Q: The target is the flagellar motor switch protein FliN from Sphingomonadaceae.

Target sequence: MTDNKTSTSKISPKLIETVAVELDAVLGQAGMTVGELTALKAGGVVALDAPLNRQVELRLNGVAVARGELVAVDDRFGVRIEDIVAWPA

Starting minibinder: SSVKERIKEVLRRMRELAEEFPPEIREIVETYIDIFEASIDEVGASEMSQEEKDEEMERLLFLLYANLAKYFNQNPRLGRRLKRLIRRFFASQ

Folding the sequences together gives this model.
């Protein structure tokens, strides 16, 4: 079987349907120095930059693609999508 | 230039950036570009209104960028160049 992958013009448009992605759900971020990071102990609290009512952000490789509400799906977390992110203005 | 033509130029520039990766990563990145280009071409040939076509093709380009970020984020210089390329495209709308 030889290398017949050189003809990219024959790629089926339906292949996009098989591209697997993994989304991260992000509540917020915390900024700190390395010194602060190394001083963390069990029982400590790190404040996030998100108010309690902020939407959860779904990210693909660090890129925001959707936002929504944290919900319960059976015994797991889910995100009810409220906004689909287009590239910002 | 049409939205599709502008997207094709962005894809060409993405392929140029991909040449700076090692062969194994370059092949993966080029495969993503080829897959998304095929879908963009299908949208362009569809019977949707031109506005709907443009929006869907732009969405596909954005999602391509989000997928490529996995590889480009590992190289700050290439990551900045890719991000600039995409930002310039959307700012010209």
């Amino acid at each position: 079987m030889t290398d017949n992958k050189t003809s990219t013009s024959k790629i089926s448009p339906k292949l996009i349907e098989t591209v697997a992605v993994e989304l991260d759900a992000v509540l917020g971020q915390a900024g700190m120095t390395v010194g602060e990071l190394t001083a963390l102990k069990a029982g400590g609290v790190v404040a996030l930059d998100a108010p309690l009512n902020r939407q959860v952000e779904l990210r693909l490789n660090g890129v925001a693609v959707a936002r929504g509400e944290l919900v319960a799906v059976d015994d797991r977390f889910g995100v009810r999508i409220e906004d689909i992110v287009a590239w910002p203005a | 230039s049409s939205v599709k033509e502008r997207i094709k130029e962005v894809l060409r520039r993405m392929r140029e950036l991909a040449e700076e990766f090692p062969p194994e990563i370059r092949e993966i990145v080029e495969t993503y570009i080829d897959i998304f280009e095929a879908s963009i071409d299908e949208v362009g040939a569809s019977e949707m209104s031109q506005e709907e076509k443009d929006e869907e093709m732009e969405r596909l380009l954005f999602l391509l960028y989000a997928n490529l970020a996995k590889y480009f984020n590992q190289n700050p210089r290439l990551g900045r160049r890719l991000k600039r390329l995409i930002r310039r495209f959307f700012a010209s709308q």

A: All structures and binding effects here are computed predictions, not experimental measurements.

Q: The first step makes binder edits E42F and R87I. E42 rests against target P13, and R87 grazes target W87. What happens?

A: Predicted affinity falls sharply, so the starting design remains the current lead. The variant has no reliable bound pose, leaving its contacts unknown, and neither edit can be blamed alone.

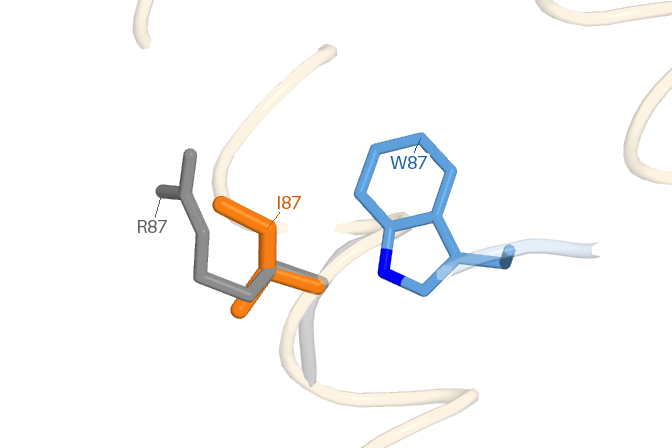
R87I is overlaid on the earlier design's pose near target W87, with the old side chain gray, the new one orange and the target residue blue. Throughout, dashed lines are the polar contacts of just the one model drawn; the text follows the consensus of the predictions, so the two can differ.

Q: What about I25T and M57Q, in helices 2 and 3? Neither original residue touches the target consistently.

A: The pair is predicted to be neutral and is not kept. The new residues also lack steady target contacts, which probably explains the tolerance.

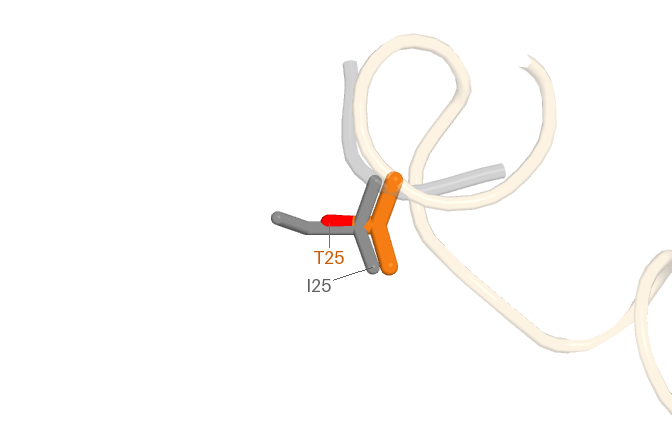
I25T is shown, with no target residue close enough to draw.

Q: Next come E27D and L63V. E27 makes no lasting target contact, while L63 brushes target V65.

A: Computed binding goes down, and both are dropped. Neither new residue holds a target contact. The shorter valine may fail to reach V65, though an effect of aspartate on the binder's helix is also possible.

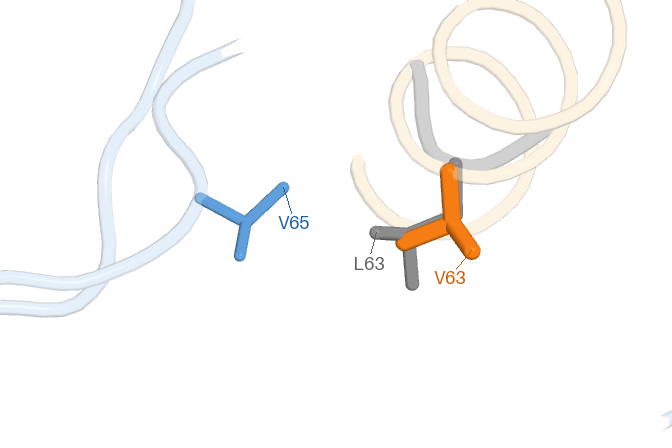
L63V is shown beside target V65.

Q: How does E42V fare alone, replacing the glutamate against target P13?

A: It is inferior by the score and is discarded. Valine still meets P13, so that contact does not explain the loss. Glutamate's charge may matter, given the neighboring target K14, as may its greater preference for helices.

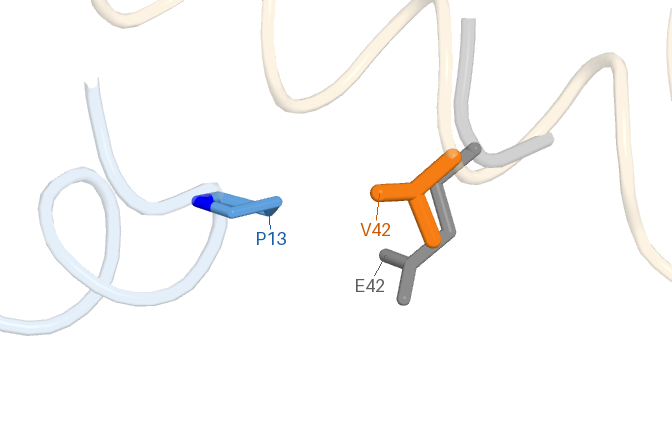
E42V is shown with target P13.

Q: And A69E with K70E? In helix 3, A69 lightly touches target N61 and V63, and K70 lies against N61.

A: These edits are expected to reduce affinity greatly, and the current lead stands. No dependable pose emerges. Adjacent negative charges may be poorly accommodated here, but their effects cannot be separated.

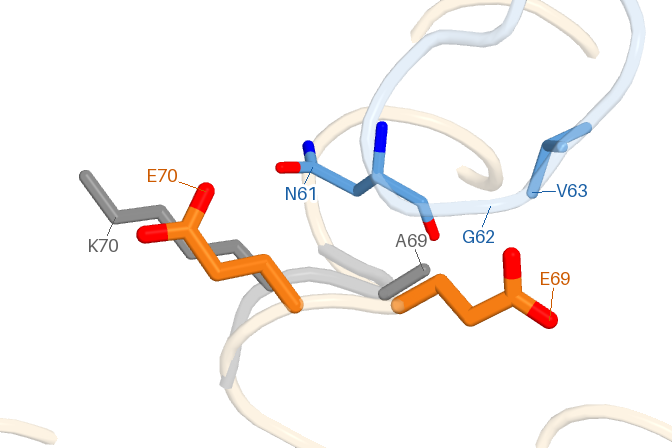
A69E and K70E are overlaid on the earlier design's pose near target N61, G62 and V63.

Q: The next step combines N67V and I86V. N67 skims target V19, V21, L60 and N61, while I86 sits against target W87.

A: Predicted affinity rises, making this the current lead. V67 forms a backbone hydrogen bond to target N61, V86 retains the W87 contact, and binder Y32 now meets target V19. Valine plausibly suits the largely nonpolar surroundings of position 67 better than asparagine, although either edit could be responsible.

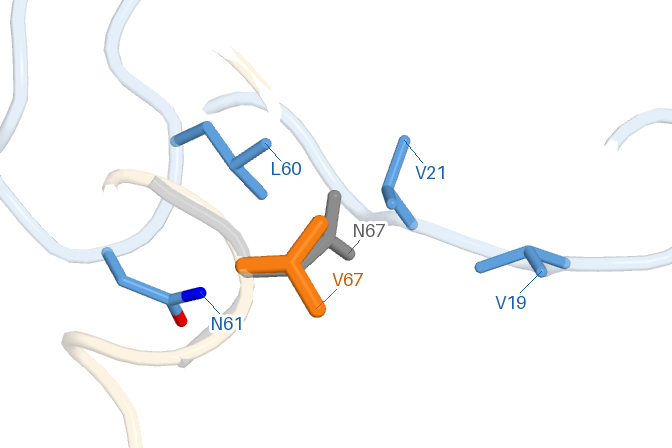
N67V is shown among target V19, V21, L60 and N61.

Q: What does L60I do in binder helix 3, where leucine just reaches target I16?

A: Computed binding is about level, so leucine stays. Isoleucine touches I16 just as lightly. Binder F62 gains contact with target P88, while binder S39 loses its hydrogen bond to the target P13 backbone, changes that may offset each other.

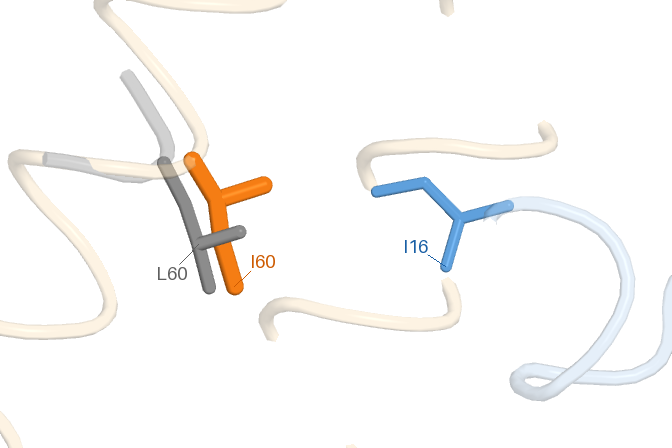
L60I is shown near target I16.

Q: Suppose K70Q replaces the lysine lying against target N61.

A: That is predicted to be deleterious and is set aside. Glutamine still contacts N61, but hydrogen bonds disappear between binder V67 and target N61, and between binder S39 and target P13. Lysine's length or charge may help maintain the pose.

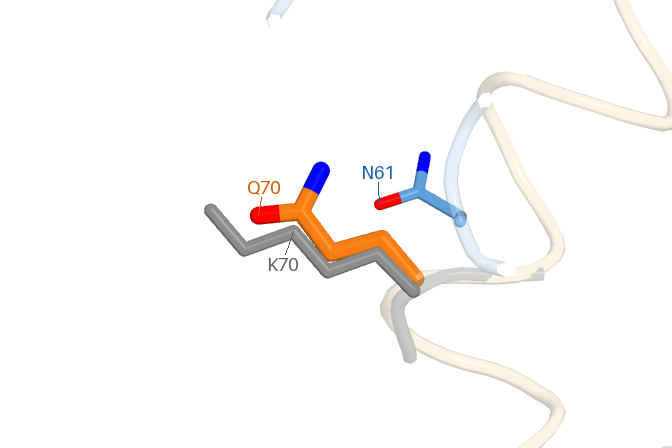
K70Q is shown beside target N61.

Q: What about A69V, enlarging the alanine that grazes target N61 and V63?

A: Predicted affinity hardly moves, and the current lead is unchanged. Valine sits more fully against both residues, but binder N73 loses its hydrogen bond to the N61 backbone, perhaps cancelling any benefit.

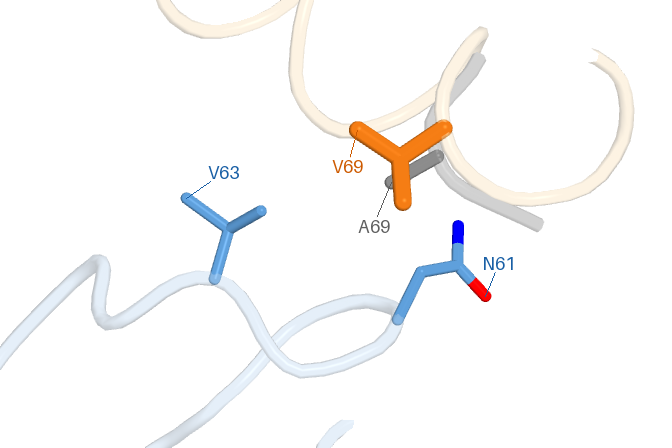
A69V is shown with target N61 and V63.

Q: In helix 2, D34E lengthens a side chain that brushes target I11. What follows?

A: The variant is comparable by the score and is not adopted. Glutamate settles against I11 with the same charge, but the added contact apparently contributes little.

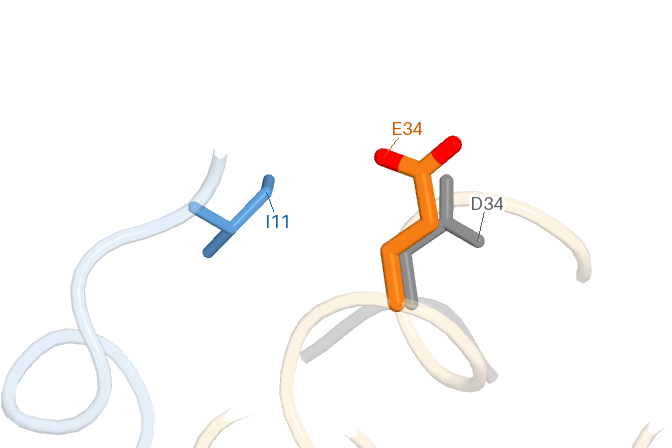
D34E is shown beside target I11.

Q: Now take R87L and F90M in helix 4. In the current lead, both original residues lean on target W87.

A: Together they are expected to reduce affinity, so neither is kept. L87 has no steady target contact, while M90 touches target W87 and P88. Poorer coverage of the tryptophan is a plausible cause, whether from losing arginine's reach or phenylalanine's ring.

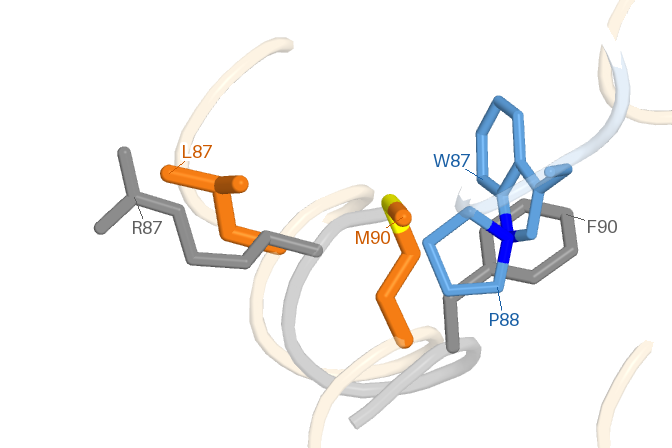
F90M and R87L are shown with target W87 and P88.

Q: How about F36I, where the helix 2 phenylalanine presses against target I16?

A: Computed binding goes down steeply, and phenylalanine stays. Isoleucine still meets I16, but binder I35 loses target V19, and binder V67 and N73 lose their hydrogen bonds to target N61. The ring's bulk may help position helices 2 and 3 together.

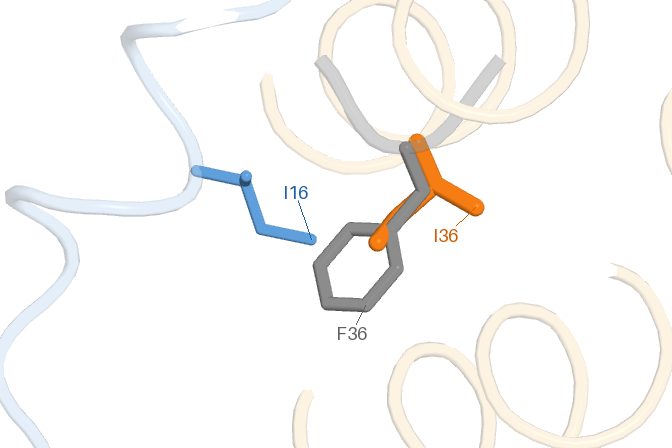
F36I is shown against target I16.

Q: What happens with R87H alone, changing the arginine that leans on target W87?

A: It is predicted to be beneficial and joins the current lead. Histidine both lies against W87 and hydrogen-bonds to it. Binder R59 gains a hydrogen bond to the target V65 backbone and contact with target I84, though binder N73 loses its bond to target N61. A compact polar ring seems to suit this site by combining packing with hydrogen bonding.

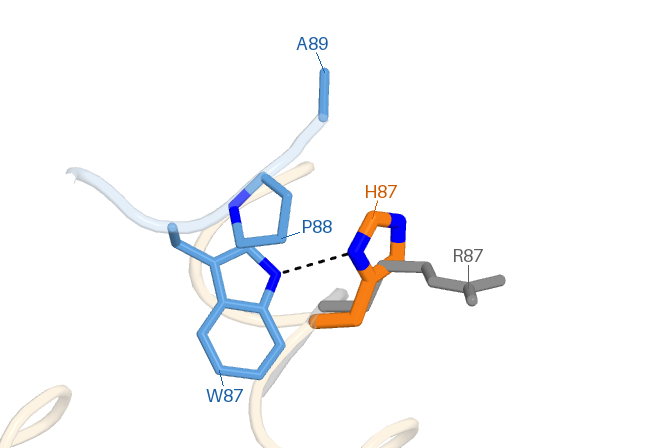
R87H is shown near target W87, P88 and A89.

Q: Next is A66V. This alanine nestles against target L60 and V63 and makes a backbone hydrogen bond to target N61.

A: The variant is far inferior by the score and is rejected. Valine keeps those contacts and adds target V65, but binder F62 loses V65, binder Y65 loses target V63, and binder V67 loses its bond to N61. The branched side chain probably wedges the surfaces apart.

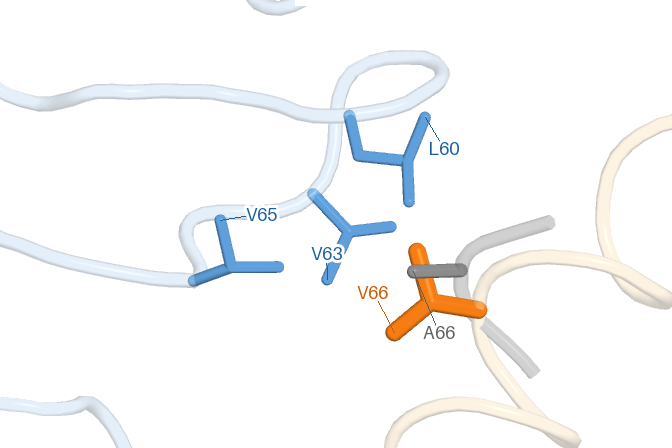
A66V is shown among target L60, V63 and V65.

Q: And I35V with F62W? I35 contacts target L15, I16 and V19, while F62 contacts target V63, V65 and W87.

A: Predicted affinity falls a long way, so the current lead holds. V35 no longer reaches V19. W62 trades target V65 for A86 and P88 and hydrogen-bonds to the target A64 backbone. Binder L63 picks up V65, but binder R59 loses its bonds to the target V65 and V85 backbones, and binder Y65 leaves W87. Lost bulk at 35, crowding at 62 or both could be responsible.

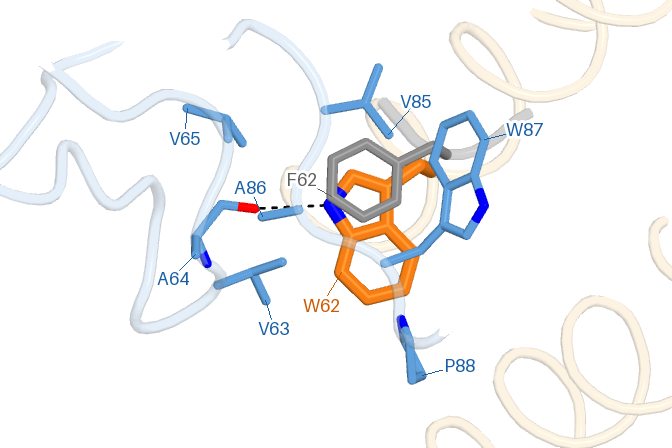
F62W is shown with target V63, A64, V65, V85, A86, W87 and P88.

Q: What does A38Y do, where alanine rests on target I11?

A: It is predicted to be neutral and is not carried forward. Tyrosine contacts target L15 instead, while binder E42 loses target P13 and binder R59 loses target I84. The larger ring seems merely to redistribute contacts.

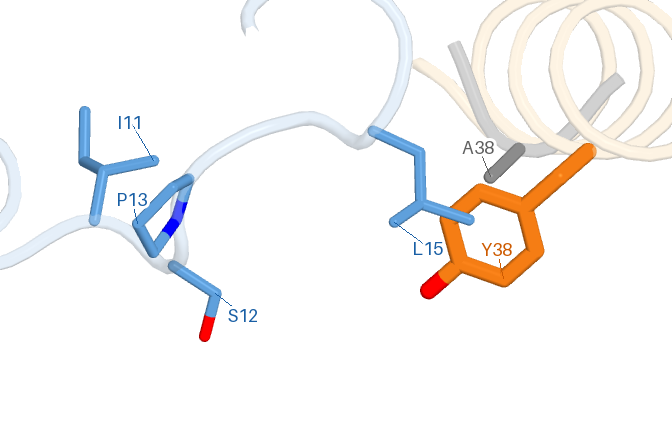
A38Y is shown near target I11, S12, P13 and L15.

Q: Which design comes out best overall?

A: The one carrying N67V, I86V and R87H. Its predicted affinity is far above that of the start, and its interface is modelled with confidence.

Final sequence: SSVKERIKEVLRRMRELAEEFPPEIREIVETYIDIFEASIDEVGASEMSQEEKDEEMERLLFLLYAVLAKYFNQNPRLGRRLKRLVHRFFASQ

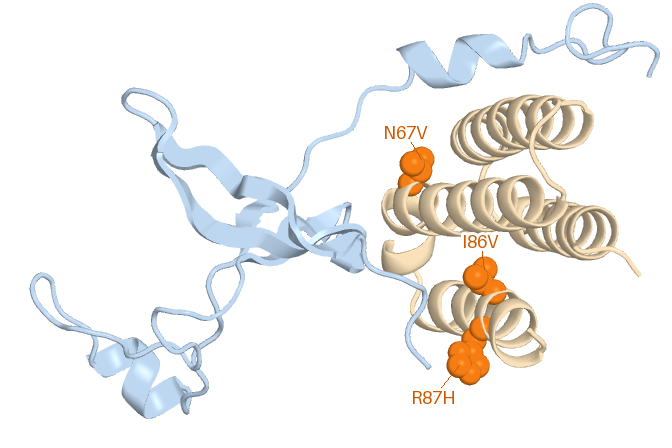
The final complex shows the target in pale blue and the binder in pale orange, with the N67V, I86V and R87H side chains as orange spheres.

Q: What does this target want from a binder?

A: The predictions favor closely fitted nonpolar side chains supported by hydrogen bonds. On binder helix 2, Y32, I35 and a bulky aromatic F36 cover the target's L15, I16 and V19 patch. A small polar S39 bonds to the target P13 backbone, and an acidic E42 forms a salt bridge with target K14.

On helix 3, they favor aromatic F62 and Y65 against target V63 and W87, a very small residue at 66, and V67 and K70 beside target N61. Binder R59 reaches the backbones of target V65 and V85. On helix 4, K83, V86, a hydrogen-bonding H87 and aromatic F90 surround target W87.

The predictions disfavor isoleucine at binder position 36, valine at 42 or 66, and glutamine at 70. Paired edits also caution against glutamates at 69 and 70, or shrinking 35 while enlarging 62. Extra contact at one position is expected to offer little when it displaces the contacts around it.